# A nanobody against CEACAM5

The target is an Ig-like C2-type domain of the human cell adhesion molecule CEACAM5. The site is mostly a face of β-strands, with loops along its rim.

Target sequence: PTISPSYTYYRPGVNLSLSCHAASNPPAQYSWLIDGNIQQHTQELFISNITEKNSGLYTCQANNSASGHSRTTVKTIT

Starting nanobody (VHH): QVQLVESGGGLVQAGGSLRLSCAASGSSYSLNNVGWYRQAPGKQRDFLAVIDGDSTTNYADSVKGRFTISRDNAKNTAYLQMNSLKVEDTAVYYCAADLMYDDGHLYWGQGTQVTVSS

A model of the two together, with the target as the first chain:
Amino acid sequence: PTISPSYTYYRPGVNLSLSCHAASNPPAQYSWLIDGNIQQHTQELFISNITEKNSGLYTCQANNSASGHSRTTVKTIT
Amino acid sequence: QVQLVESGGGLVQAGGSLRLSCAASGSSYSLNNVGWYRQAPGKQRDFLAVIDGDSTTNYADSVKGRFTISRDNAKNTAYLQMNSLKVEDTAVYYCAADLMYDDGHLYWGQGTQVTVSS
Repeated sequence: PTISPSYTYYRPGVNLSLSCHAASNPPAQYSWLIDGNIQQHTQELFISNITEKNSGLYTCQANNSASGHSRTTVKTIT
Repeated sequence: QVQLVESGGGLVQAGGSLRLSCAASGSSYSLNNVGWYRQAPGKQRDFLAVIDGDSTTNYADSVKGRFTISRDNAKNTAYLQMNSLKVEDTAVYYCAADLMYDDGHLYWGQGTQVTVSS
């Protein structure tokens, strides 16, 4: 899967909006993890008014009945 | 399959230093993004530091100035240098990482105990 946008660096106080996409048939079911902790089971992840505490490893999992794939990225709020 | 292995934990007196290592085994792929975390008994797992594939770092406020994350790509190893240790730093320390040119899965180590005595 791919995570959009690909920017690593964010300023505190902005909103973080991520989307995950995997080409699959049947369509994938998506999950978001931050630092290994499941946040929600959606294609999009939205966090308002981010702070340095939101820095970390963001993983999207994309699963269907046949396979599961992941993508991990760093988001750094400075 | 792929296994991350932490090492370097142990018992240290307050004010002391330890250097933790995180290495991947079971794969020829290089570490990409690496994070260090800790969990004390009865508490949530806390984020400490992260280093990306370009060696850019970020730290939790609680450890800024005392801990330094680094990497040695030739050894396929990441490090957490912990200085000025406090009793409150006692915890199990974990590394987490994905691998370059892999499927983007985040791997976790089994943890290494760090105990800081006063």

Numbering runs sequentially along each chain, with no antibody scheme applied. All structures and binding effects here, however believable, are computed rather than measured.

At the start, binder N33 and V50 rest on target L57 and V74, CDR2 reaches target Y9, S55 and T76, and CDR3 pairs its backbone with target S70 and T72. Framework Y37 and W108 meet target D35. Changes are always to the binder, and each mutant is built on and compared with the reference, the best design so far.

## CDR3 and the strand face

G35H + A96L + H105R alters three marginal contacts: G35 and A96 graze target L57, and H105 grazes target S70 and T72. The combination is likely to be very detrimental to binding, and no reliable pose emerges. Larger side chains near L57 may crowd the interface, though the changes cannot be separated.

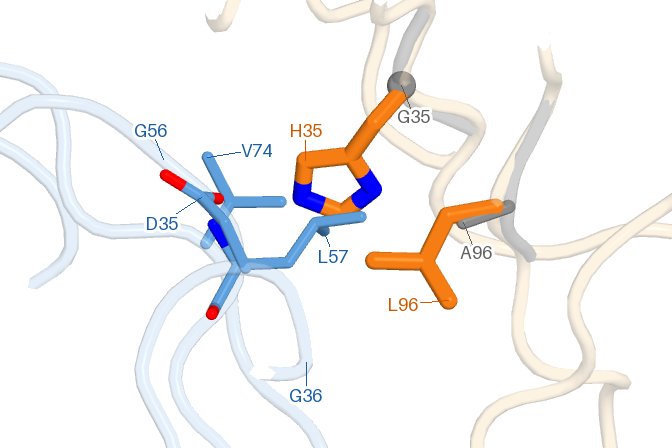
G35H and A96L overlaid on the reference pose near target D35, L57 and V74, with old side chains gray, new ones orange and target residues blue. Throughout, dashed lines are the polar contacts of just the one model drawn; only those that persist from model to model count as bonds in the text.

D98S shortens a CDR3 aspartate that packs against target T72. When it is modeled, the complex is greatly destabilized and has no clear pose. That contact hardly explains so large a loss; the carboxylate may also help shape the loop.

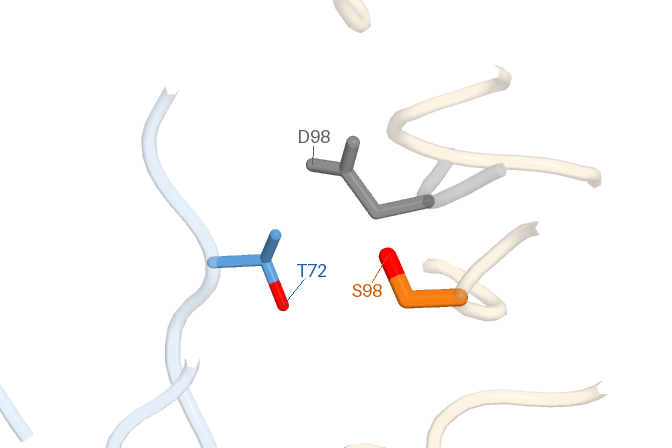
D98S beside target T72.

D102E lengthens a CDR3 side chain with no lasting target contact. Per the model, binding moves neither up nor down, and the reference stays. Glutamate keeps the charge and also finds no steady partner, which probably makes the swap harmless.

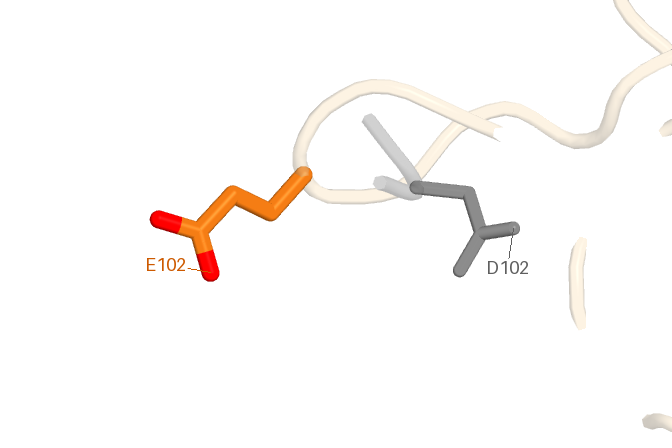
D102E, with no target residue close enough to draw.

G104S replaces a CDR3 glycine whose backbone hydrogen-bonds to target T72. On this prediction, binding would be much weaker, with no dependable pose. Serine allows fewer backbone shapes and may disrupt the pairing in this background.

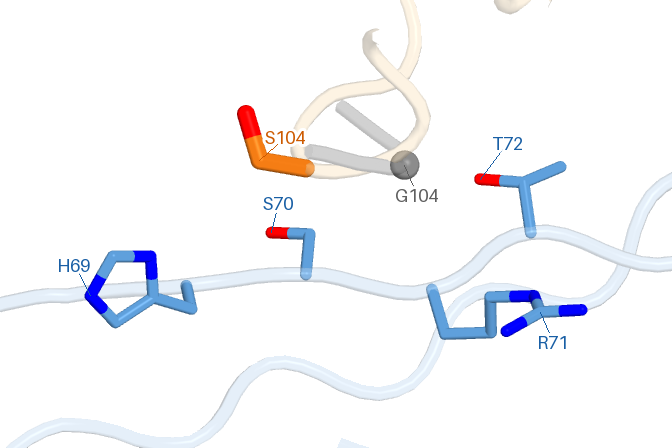
G104S overlaid on the reference pose along target H69, S70, R71 and T72.

## CDR2 and the flanking loops

D52S + N58H + G104S pairs that glycine change with two in CDR2. D52 skims target Y9 and V74, while N58 hydrogen-bonds to target S55 and packs against T76. The model flags an affinity gain, and this mutant becomes the reference.

S52 now rests on target V74, and H58 lies against target E52 and S55, hydrogen-bonding to the E52 backbone. In CDR3, the backbone bonding of position 104 shifts to target S70, H105 bonds there too, and D103 packs against target H69. Since G104S alone is a predicted loss, the CDR2 changes probably compensate for it or let the loop settle differently.

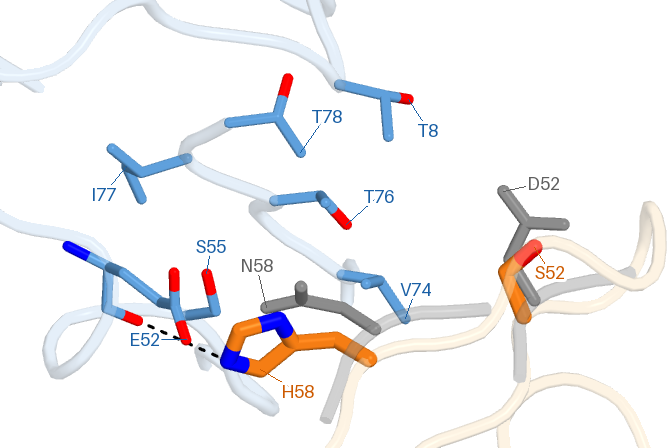
N58H and D52S near target E52, S55, V74 and T76.

H58N + S104D + H105Q changes the histidine at target E52 and S55 and two residues with backbone hydrogen bonds to target S70. With these in place, the nanobody is expected to bind far worse, and its pose is unresolved. Disturbing both ends of the interface at once may be responsible.

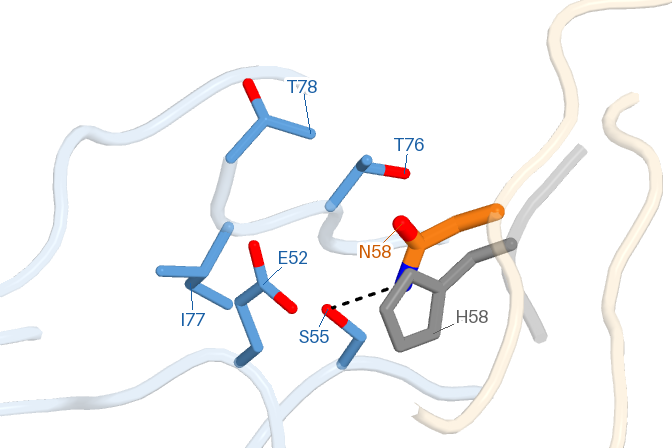
H58N near target E52, S55 and T76.

G35S + S52I + H58L involves a glycine skirting target L57, the serine on target V74 and the same histidine. The set is likely to harm binding severely, and the model settles on no pose. Leucine cannot make side-chain hydrogen bonds, and isoleucine may be too bulky at 52.

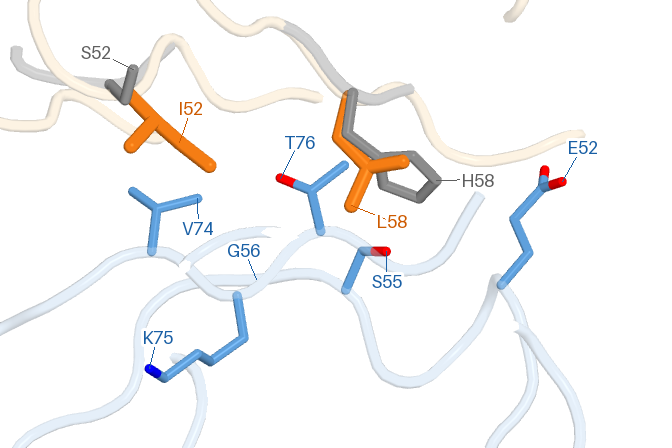
H58L and S52I overlaid on the reference pose near target E52, S55, V74 and T76.

N33D + G35L + S52L + D103E revisits G35 and S52 and alters two polar contacts. CDR1's N33 hydrogen-bonds to the target T72 backbone and rests on V74, while D103 bonds to target H69 and S70. The modeled complex is strongly destabilized, without a trustworthy pose. Aspartate lacks asparagine's hydrogen-bond donor, and the leucines add bulk near target L57 and V74; either could matter.

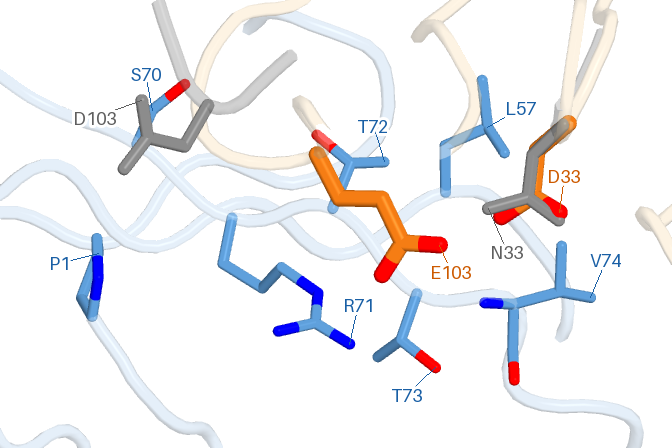
N33D and D103E overlaid on the reference pose near target S70, T72 and V74.

S55D + T56I + D102E + H105Y spans CDR2 and CDR3. Binder S55 and D102 have no steady contacts, T56 hydrogen-bonds to and packs against target Y9, and H105 has a backbone bond to target S70. Per the model, binding moves upward, and all four changes carry forward.

I56 gives up the hydrogen bond but packs against both target T8 and Y9. D55 stays free, E102 brushes target R71, and Y105 brushes target Q61 and S70. Binder Y37 gains packing on target L57, while the bonds from H58 and D103 to the backbones of target E52 and S70, respectively, disappear. Broader nonpolar contact at 56 is a plausible contributor, but it is not isolated.

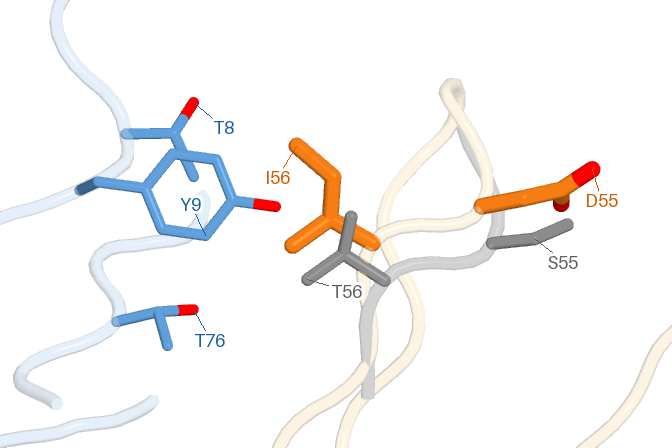
T56I and S55D near target T8, Y9 and T76.

## CDR1 and the end of CDR2

N33H replaces the asparagine that hydrogen-bonds to the target T72 backbone and rests on V74. On this prediction, binding would be far weaker. Histidine keeps the V74 contact but loses the bond, and binder I56 slips off target T8. The smaller amide appears to fit a spot that the ring cannot.

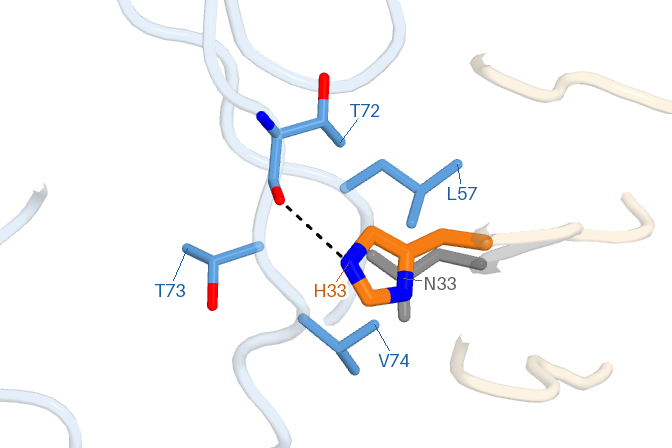
N33H near target L57, T72 and V74.

Y59T shrinks a CDR2 tyrosine with no steady target contact. The model points to an affinity gain, making this the new reference. T59 only brushes target E52, but other binder residues engage: F47 packs against target S55, H58 hydrogen-bonds to target T76, and D61 makes a backbone bond to target E52. The effect looks indirect, perhaps because losing the ring lets this segment sit closer.

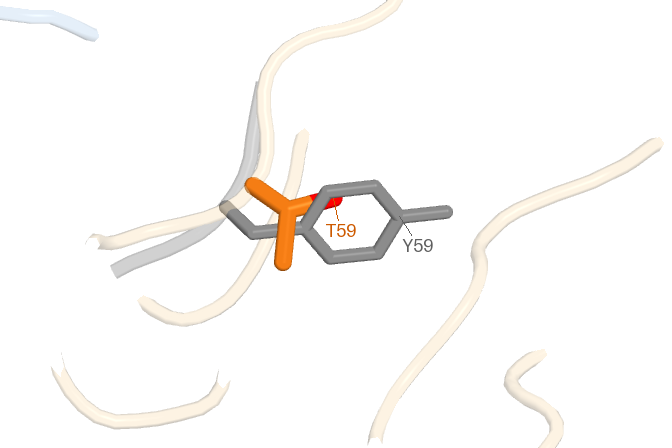
Y59T, with no target residue close enough to draw.

G35P + I56W + D103S alters the glycine near target L57, the isoleucine on target T8 and Y9, and the aspartate that touches target P1 and hydrogen-bonds to H69. This mutant is expected to bind much worse and has no convincing pose. Proline may distort its strand, tryptophan may be too large, and serine may fall short of H69.

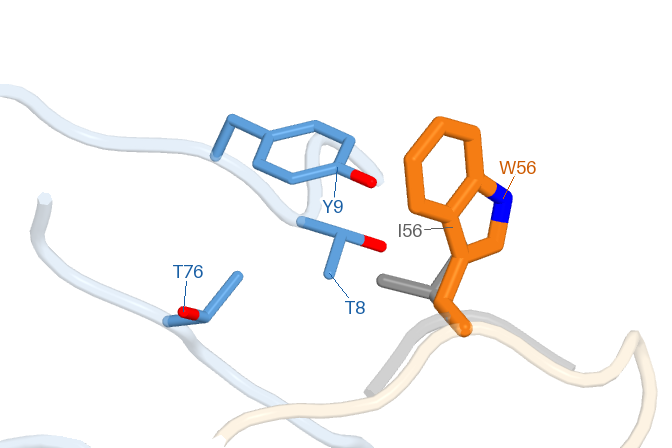
I56W overlaid on the reference pose near target T8, Y9 and T76.

I56G + T59M + L106A changes that isoleucine, the threonine near target E52, and a CDR3 leucine lightly touching target G36, L57, T59 and T72. Together they are likely to be highly detrimental to binding, and the pose is undetermined. Stripping nonpolar surface from 56 and 106 is one possible cause.

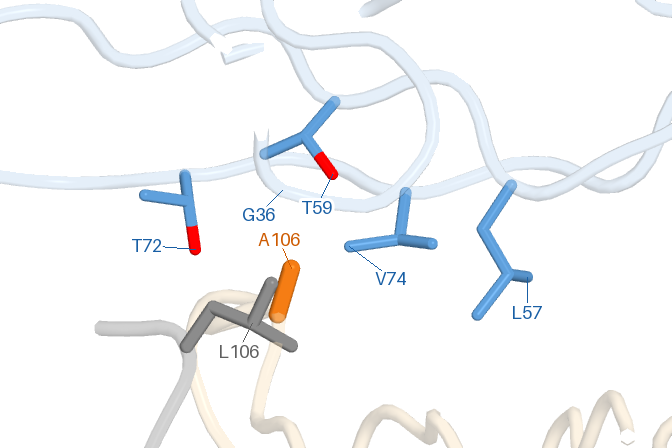
L106A near target G36, L57, T59 and T72.

H58N restores the starting residue where histidine now packs against and hydrogen-bonds to target E52, S55 and T76. When it is modeled, the complex is sharply destabilized. Asparagine keeps the S55 bond and the packing on S55 and T76, but loses E52 and the T76 bond. Binder D61 also lets go of target E52, although S104 gains a backbone bond to target S70. The histidine ring seems to bridge this polar patch in a way the shorter amide cannot.

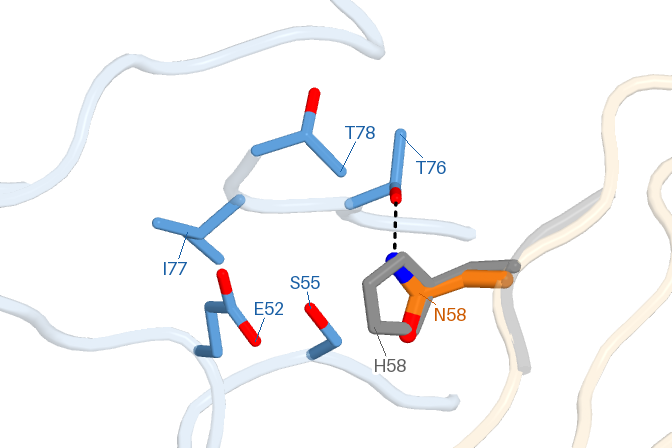
H58N near target E52, S55, T76 and I77.

## Around target L57, V74 and S70

N33Y + I51G + S52E + Y105E changes three residues by target V74, including the asparagine bonded to the T72 backbone, and a tyrosine skimming target Q61 and G68 to S70. Per the model, binding moves steeply downward, and no pose is reliable. A large ring and a charge beside V74 may fit poorly, and glycine may loosen CDR2.

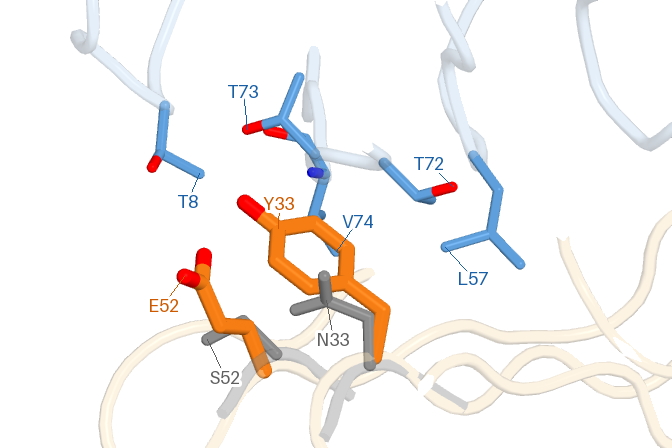
N33Y and S52E overlaid on the reference pose near target L57, T72 and V74.

H58K + S104A + Y105L + L106V replaces the histidine spanning target E52, S55 and T76, plus three CDR3 residues in light contact around target S70, R71 and L57. On this prediction, binding would be much weaker, with the pose left uncertain. Lysine could pair with E52 but probably cannot reproduce the ring's fit; the CDR3 changes may contribute too.

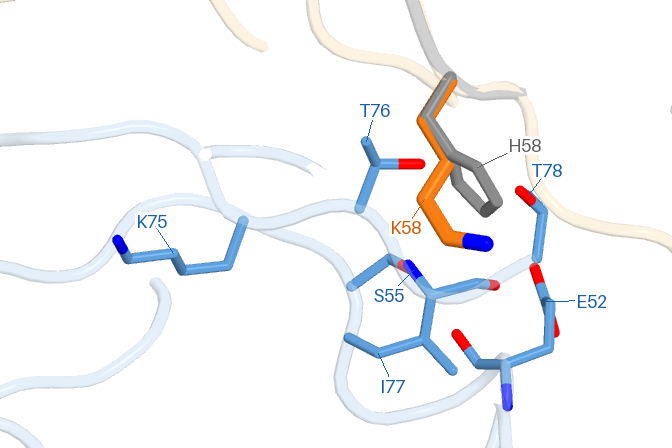
H58K overlaid on the reference pose near target E52, S55 and T76.

A96G + Y105E + L106W alters light CDR3 contacts, with A96 and L106 near target L57 and Y105 near target Q61 and S70. The model flags a large affinity loss and offers no firm pose. These slight contacts explain little, though tryptophan may not fit at 106.

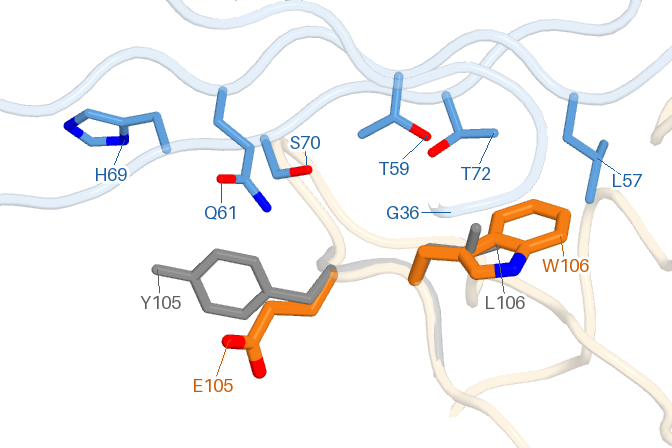
L106W and Y105E overlaid on the reference pose near target L57, Q61, S70 and T72.

V50Q + S52W + S104T changes the valine on target L57 and V74, the serine on V74, and the serine grazing target S70 and R71. The nanobody is expected to bind far worse, and no credible pose appears. A polar amide and a bulky indole probably suit the flat, nonpolar patch poorly.

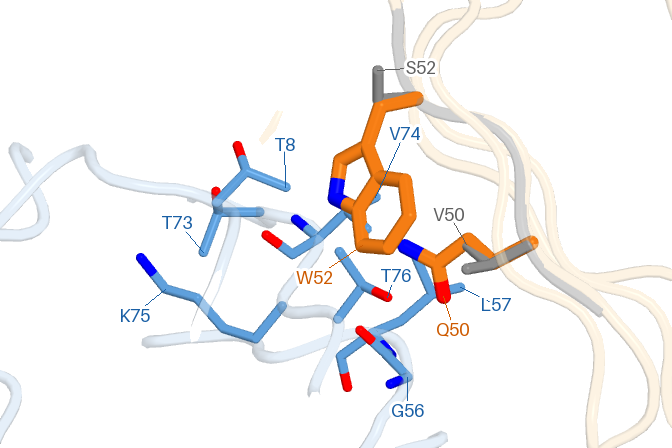
S52W and V50Q overlaid on the reference pose near target L57, V74 and T76.

## What the target favors

The best design is the reference reached with Y59T, carrying D52S + S55D + T56I + N58H + Y59T + D102E + G104S + H105Y. It is predicted to bind far better than the start, with a confidently modeled interface.

Final sequence: QVQLVESGGGLVQAGGSLRLSCAASGSSYSLNNVGWYRQAPGKQRDFLAVISGDDITHTADSVKGRFTISRDNAKNTAYLQMNSLKVEDTAVYYCAADLMYEDSYLYWGQGTQVTVSS

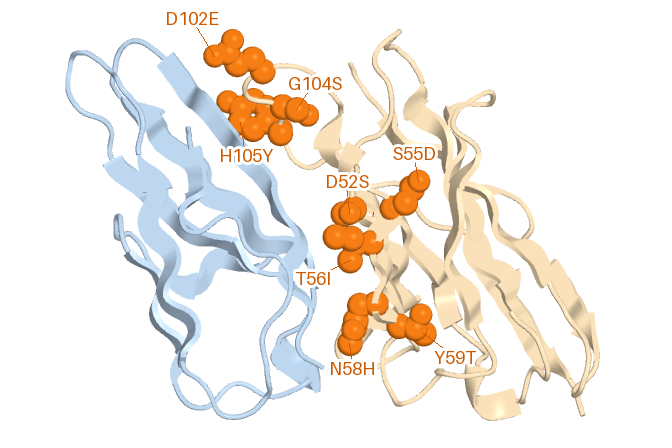
The final complex, with the target pale blue, the binder pale orange and side chains that differ from the start as orange spheres.

The predictions favor compact binder residues over target L57 and V74: nonpolar V50, small S52, and N33, whose amide can bond to the T72 backbone. The polar patch of target E52, S55 and T76 prefers histidine at binder 58, helped by threonine rather than tyrosine at 59. Target T8 and Y9 accept a medium nonpolar residue such as I56. In CDR3, the favored design keeps D98 on target T72 and D103 on target H69, while 102 tolerates either acid. Binder framework residues complete the interface, with Y37, R45 and W108 around target D35 and F47 on target S55 and G56.

Single changes argue against histidine at 33, asparagine at 58 and serine at 98, and serine at 104 appears to depend on its background. The predictions also discourage bulk at 35, 52 and 106 and a polar residue at 50, though that evidence comes only from combined changes.